# Fitting a minibinder to a mycobacteriophage protein

A tyrosine sits at the end of a helix in the gene 55 protein of a Mycobacterium phage, offering a binder both an aromatic ring and a hydroxyl group. Beside it lies a hydrophobic patch with a polar rim. This protein is our target, and the binder is a helical design of 64 residues.

Target sequence: MSESILEEAQRLIHGERNKNYGHPRENFKDIALLFSGYLEKEISDIDVANLMILMKIARVKGTGYHRDSFTDMAGYAGCVERIYEEPVEGEPRQWDTLADVPKDVKTVRSAGNAFWSRYPDYNERLWGHRDGFKLDHAKISEGPFVEVLGE

Starting binder: SNTLSDSEEALADMFIELLAEMNKGRGALSSETIARLRKSAEKDAARRGNPYLARVLMRRIRAV

Folding the sequences together gives this model.
Amino acid sequence: MSESILEEAQRLIHGERNKNYGHPRENFKDIALLFSGYLEKEISDIDVANLMILMKIARVKGTGYHRDSFTDMAGYAGCVERIYEEPVEGEPRQWDTLADVPKDVKTVRSAGNAFWSRYPDYNERLWGHRDGFKLDHAKISEGPFVEVLGE
Amino acid sequence: SNTLSDSEEALADMFIELLAEMNKGRGALSSETIARLRKSAEKDAARRGNPYLARVLMRRIRAV
Repeated sequence: MSESILEEAQRLIHGERNKNYGHPRENFKDIALLFSGYLEKEISDIDVANLMILMKIARVKGTGYHRDSFTDMAGYAGCVERIYEEPVEGEPRQWDTLADVPKDVKTVRSAGNAFWSRYPDYNERLWGHRDGFKLDHAKISEGPFVEVLGE
Repeated sequence: SNTLSDSEEALADMFIELLAEMNKGRGALSSETIARLRKSAEKDAARRGNPYLARVLMRRIRAV
């Protein structure tokens, strides 16, 4: 038994389509940016997905049933799901206390733009504040502490 | 060398397909519209870190 349309769309948006389009969070933003030049109006990544679906509907209306058009429609709907319901890769993690921060995280940010870094020569209990003092994580209650990305 | 990634090829293909469909029956794109599209394409290429993407997009846009 060959794949259903739904099974094929699921495979494509997580494999071939992801390879061909990248993550839809980024590619649909790119297409929305390009279309703002054409339309003189900002449109959203969801608007892009909807326009793609409408284009496939128009093709089916003109030429009749083509499986690929319906596979693509389902795929674009799945891309919207990925954009809004999947975790954002690379989005900063956060923790209530410095003690909860995993050892692989070197720098975190707390309220008021305070930055904290692990002190590398200790048993990983000491955090250095940007202002040059060190604190044992047991003395700090001012969560949340947010992962600093790009390091 | 000047190349597009698979992702960049796909987004260019998708964008041009949509642009052609939306502009269908409206004649050639105006020079004003092409100028706005160039600004958007340069912005997109900068986001991607690939200036060649803007050149590919503009070649294809002008062919619409």

All structures and outcomes here are computed predictions, and none has been checked by experiment. Each mutant is made from the best design so far, and mutations are always in the binder.

## Around the tyrosine

The first mutant is N23L. The binder's N23, at the end of helix 1, rests against that tyrosine, target Y38, and hydrogen bonds to it. The predicted direction for binding is downward. Leucine keeps the contact but cannot make the hydrogen bond, which probably explains the loss. N23 stays.

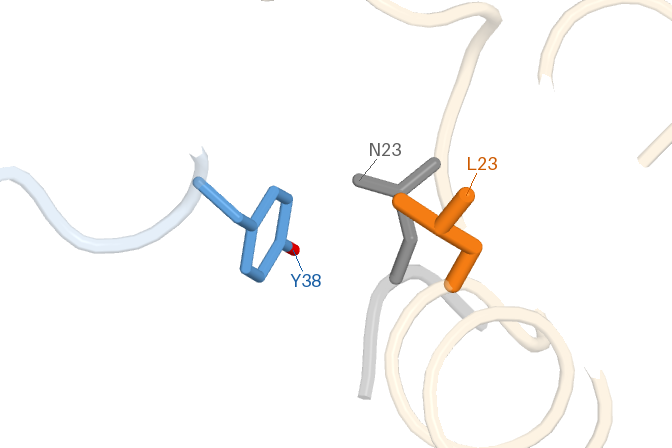
N23L beside target Y38, with the old side chain in gray, the new one in orange and the target in blue. Here and below, any dashes link polar atoms that lie close in one sampled model; the description keeps to bonds found in a majority of the models.

N23H replaces the same asparagine at target Y38. It slightly improves predicted binding and becomes the best design so far. Histidine keeps both the contact and the hydrogen bond, suggesting that this position suits a polar partner for the tyrosine.

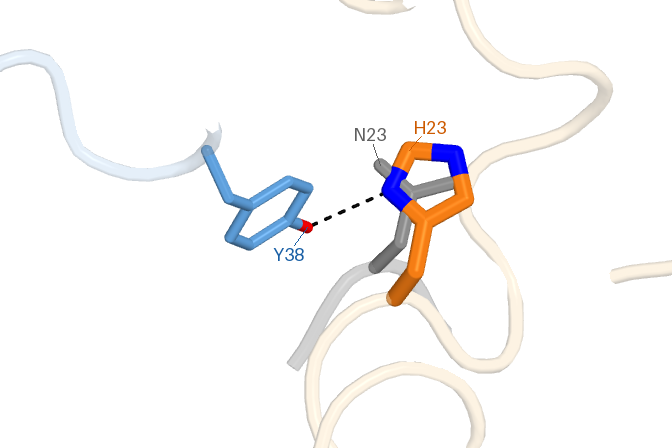
N23H beside target Y38.

## Helix 2 and the acidic rim

D44H changes a helix 2 aspartate that touches target D30 and L34, despite sharing D30's negative charge. The short version: predicted binding is far worse, and the mutation is dropped. Histidine meets target D30 and L33, while binder M14 and F15 lose some of their contacts. Its bulky ring may shift the binder enough to outweigh any relief from charge repulsion.

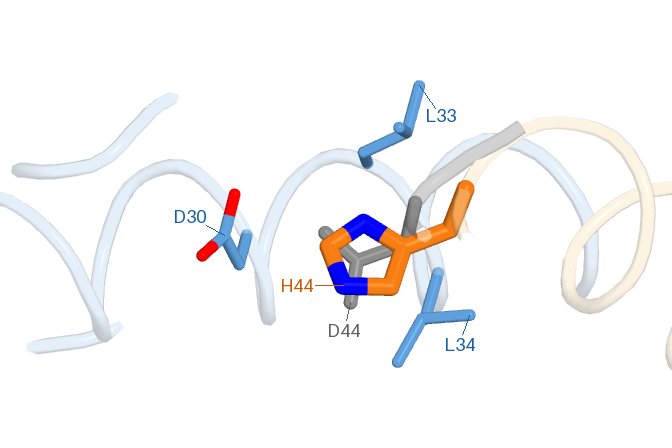
D44H with target D30, L33 and L34.

The next mutant combines R38D and R47K. Binder R38 has no lasting target contact, while R47 forms salt bridges with target E26 and D30 and hydrogen bonds to the E26 backbone. Relative to the best design so far, the modelled association is about the same, and neither mutation is kept. The new D38 also stays clear of the target, and K47 retains only the link to target D30, hinting that the links to E26 are dispensable.

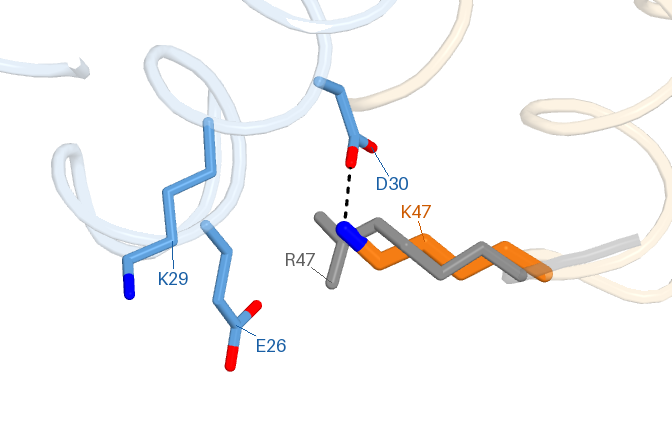
R47K with target E26, K29 and D30.

R36H replaces an arginine that hydrogen bonds to the backbone of target G37 and forms a salt bridge with target E40. Predicted binding moves in neither direction, so R36 stays. Histidine still touches both residues and hydrogen bonds to E40, which may compensate for the lost bonds.

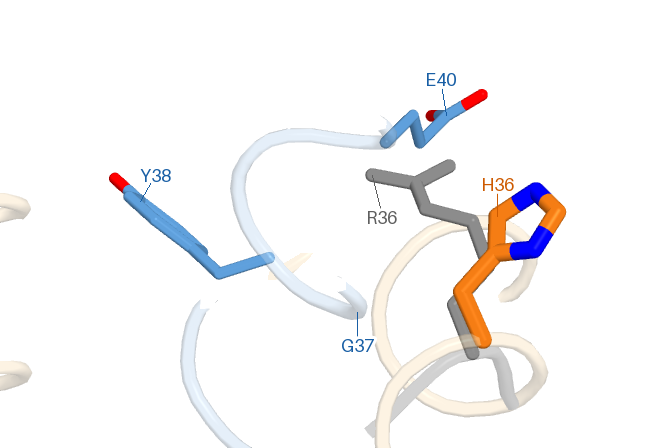
R36H with target G37, Y38 and E40.

## Along helix 1 and the hydrophobic patch

A20K changes a helix 1 alanine that makes no regular contact with the target. It has essentially no effect on computed binding and is not kept. The lysine finds no stable partner either, the likely reason it matters so little.

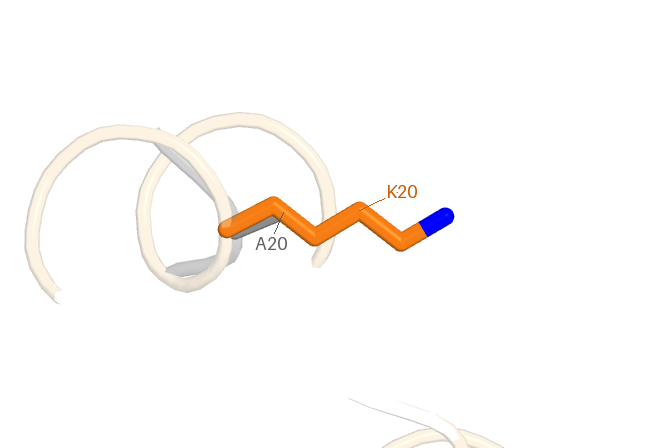
A20K, with no target residue near enough to be drawn.

A10D and D44A come together. Binder A10 lies against target Y21, and D44, over on helix 2, against target D30 and L34. In short, expect little change in binding; neither is carried forward. D10 touches target K19 and N20 instead, while A44 keeps the aspartate's neighbours. Position 44 may not need a charge, though opposing effects of the two mutations could be cancelling.

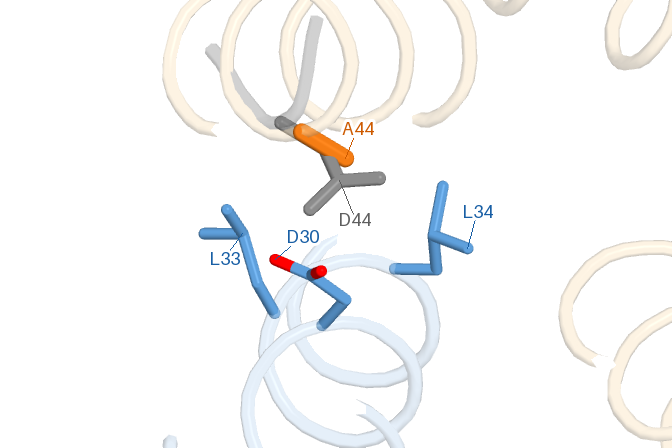
D44A with target D30, L33 and L34.

E17W replaces a glutamate that leans on target M55 and forms salt bridges with target K56 and R59. Compared with the best design so far, it weakens the modelled association, so E17 stays. Tryptophan reaches target M52 and M55, but that hydrophobic contact apparently does not repay the loss of the charge pairing.

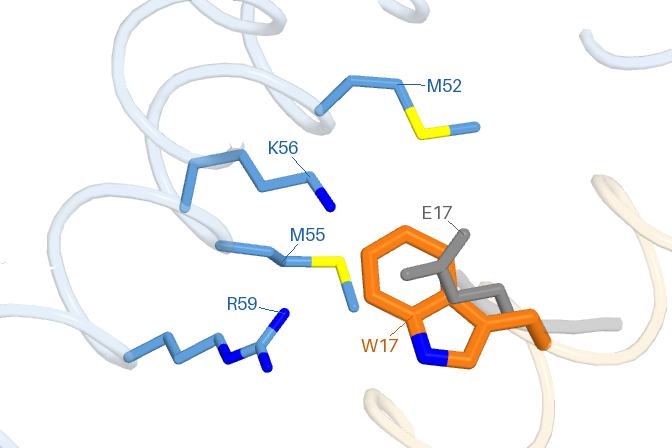
E17W with target M52, M55, K56 and R59.

M22A shortens a side chain that touches target F35. Predicted binding goes up, making this the best design so far. Alanine still reaches F35, and elsewhere binder L11 gains contact with target I31, and binder M14 with target F28. A smaller residue here may let helix 1 settle more snugly along the patch.

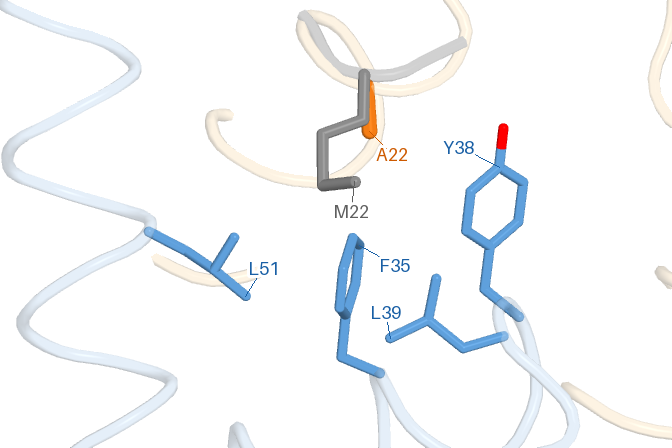
M22A with target F35, Y38, L39 and L51.

E17L and L18D alter adjacent residues. Binder E17 meets target M55, K56 and R59, while L18 nestles among target F35, L51 and M52. The pair weakens predicted binding and is dropped. L17 holds no consistent contact, and D18 puts a charge against target F35 and M52. Either the lost salt bridges or the cost of stripping water from aspartate could be responsible, and this mutant cannot separate them.

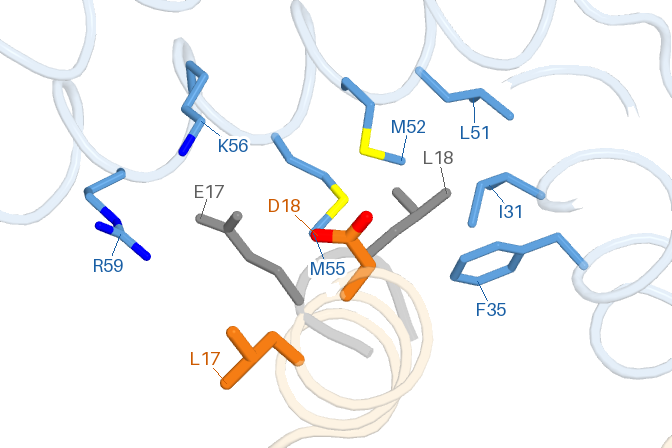
E17L and L18D with target F35, L51, M52, M55, K56 and R59.

## The polar edge near target N27 and D30

R47K now appears alone, in a design where the arginine's partner is target D30. The short version: binding is predicted to stay about the same, and R47 is retained. Lysine makes the same salt bridge, so either positive side chain seems to serve.

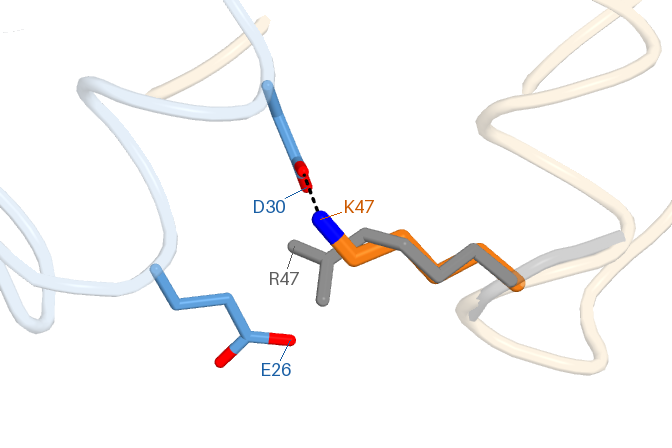
R47K with target E26 and D30.

S7V changes a serine near the start of helix 1 that hydrogen bonds to target N27. Against the best design so far, the computed association is far weaker, and S7 stays. Valine touches target Y21 instead, and binder L11 and F15 both lose contact with target I31. The serine's small polar side chain may help position this end of the helix.

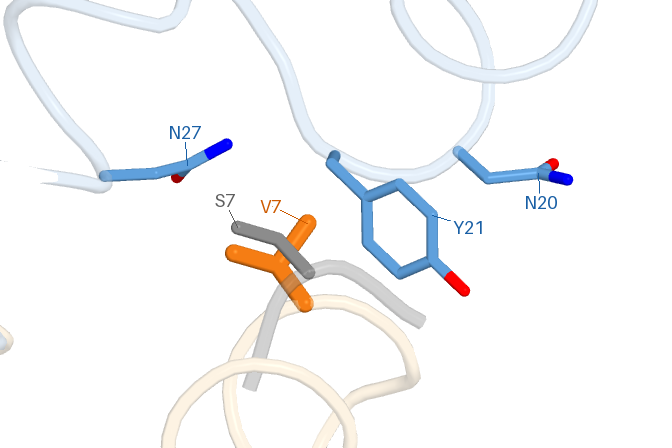
S7V with target N20, Y21 and N27.

D6P replaces an aspartate that only grazes target K19. The expected direction for binding is downward, so D6 stays. Proline just brushes target N20 and Y21, but neighbouring binder S7 loses its hydrogen bond to target N27. Proline's constrained backbone may reshape the start of the helix, which would explain how a residue with so little contact can matter.

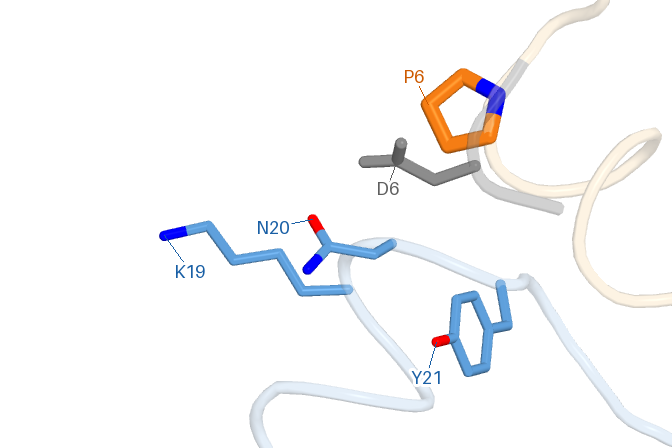
D6P with target K19, N20 and Y21.

## The middle of helix 2

S40F changes a serine that hydrogen bonds to the backbone of target L33 and touches target L34. It has no appreciable effect on predicted binding and is not kept. Phenylalanine gives up those contacts and lies against target G37, perhaps a roughly even trade.

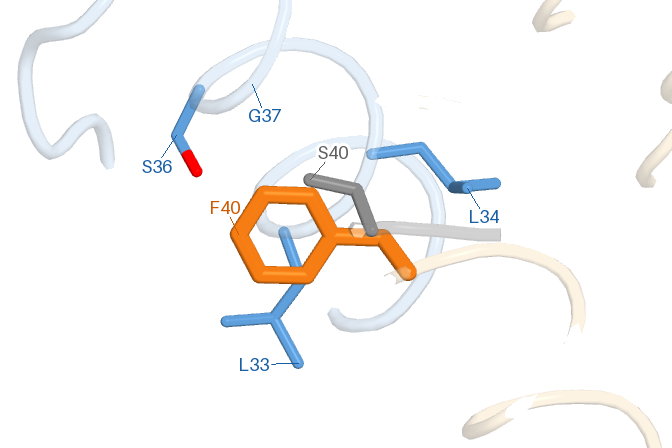
S40F with target L33, L34, S36 and G37.

S40N and D44V change that same serine along with the aspartate beside target D30 and L34. In brief, predicted binding is slightly better, and both mutations join the best design so far. N40 keeps the backbone hydrogen bond and touches target L33 and L34. V44 meets target D30, L33 and L34 without charge repulsion. Fuller packing and the removed charge could both help, but neither mutation can be credited alone.

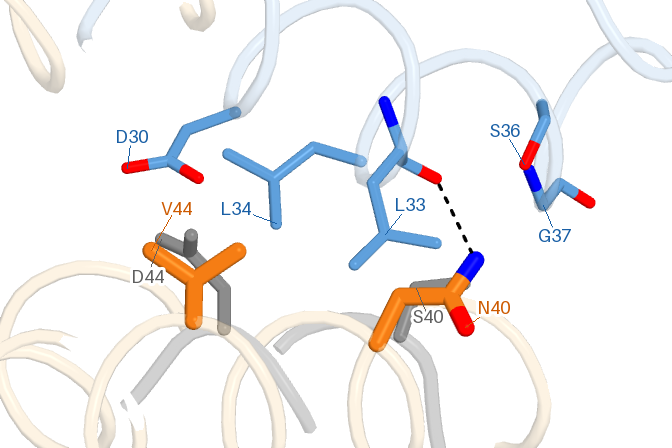
S40N and D44V with target D30, L33, L34, S36 and G37.

## Toward either end of helix 1

S7L returns to the serine that hydrogen bonds to target N27. Relative to the best design so far, it slightly weakens the predicted association and is dropped. Leucine lies against target N20 and Y21 and, like valine, loses the bonding to N27, the likely cost in both cases. The contacts do not clearly explain why this loss is milder.

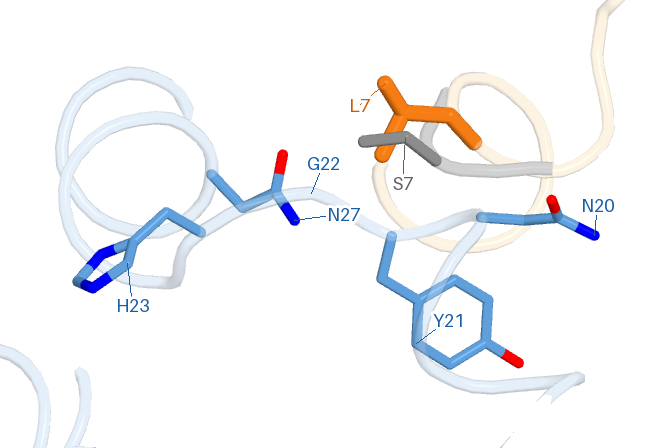
S7L with target N20, Y21, G22, H23 and N27.

L19F replaces a leucine resting on target Y38. Modelled binding stays about level, and L19 remains. Phenylalanine touches the same tyrosine, so either hydrophobic side chain appears to fit. Binder S7 also loses its bonding to target N27 here without an evident penalty, a caution against explaining position 7 by that bond alone.

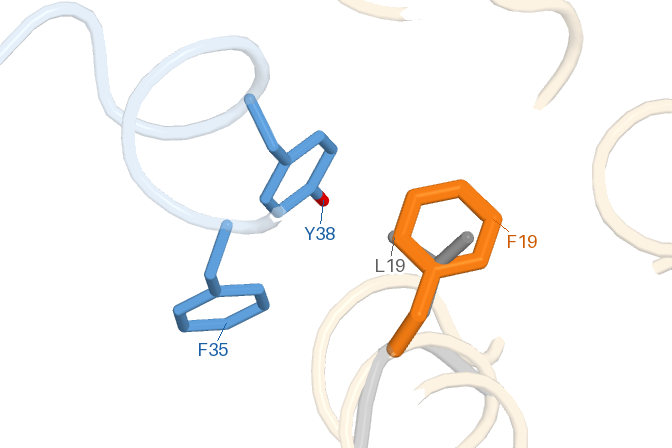
L19F with target F35 and Y38.

## What this target wants from a binder

The best design overall carries M22A, N23H, S40N and D44V. It is predicted to bind far better than the starting design, and its interface is modelled with confidence.

Final binder: SNTLSDSEEALADMFIELLAEAHKGRGALSSETIARLRKNAEKVAARRGNPYLARVLMRRIRAV

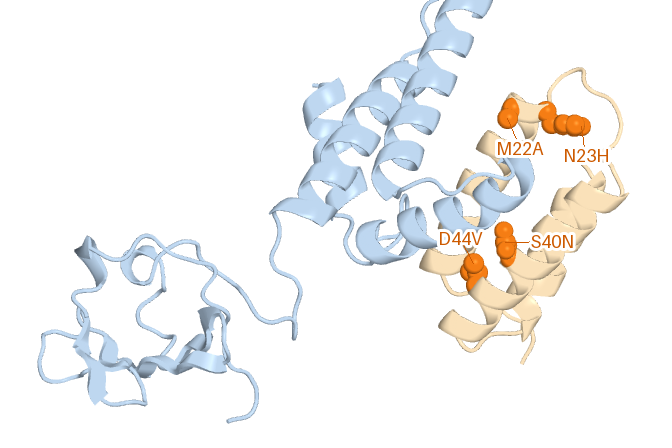
The final complex, with the target in pale blue, the binder in pale orange and the side chains that differ from the start as orange spheres.

The predictions favor a hydrophobic face on helix 1, where binder L11, M14, F15 and L18 cover a patch that includes target F28, I31, L34, F35, L51 and M52. Near target F35 and Y38, they favor a small residue at binder position 22 and a hydrogen-bonding one at 23, with histidine slightly ahead of asparagine.

Around the rim, they favor serine at binder position 7, facing target N27, and glutamate at 17, facing target K56 and R59. On helix 2, asparagine at 40 together with valine at 44 has a slight edge, and either arginine or lysine at 47 can pair with target D30. Binder positions 19, 20 and 36 tolerate the substitutions tried.

The predictions argue against hydrophobic replacements for the polar residues at binder positions 7, 17 and 23, proline at 6 and histidine at 44. A charge at 18 also looks unwise, though that evidence comes only from a double mutant.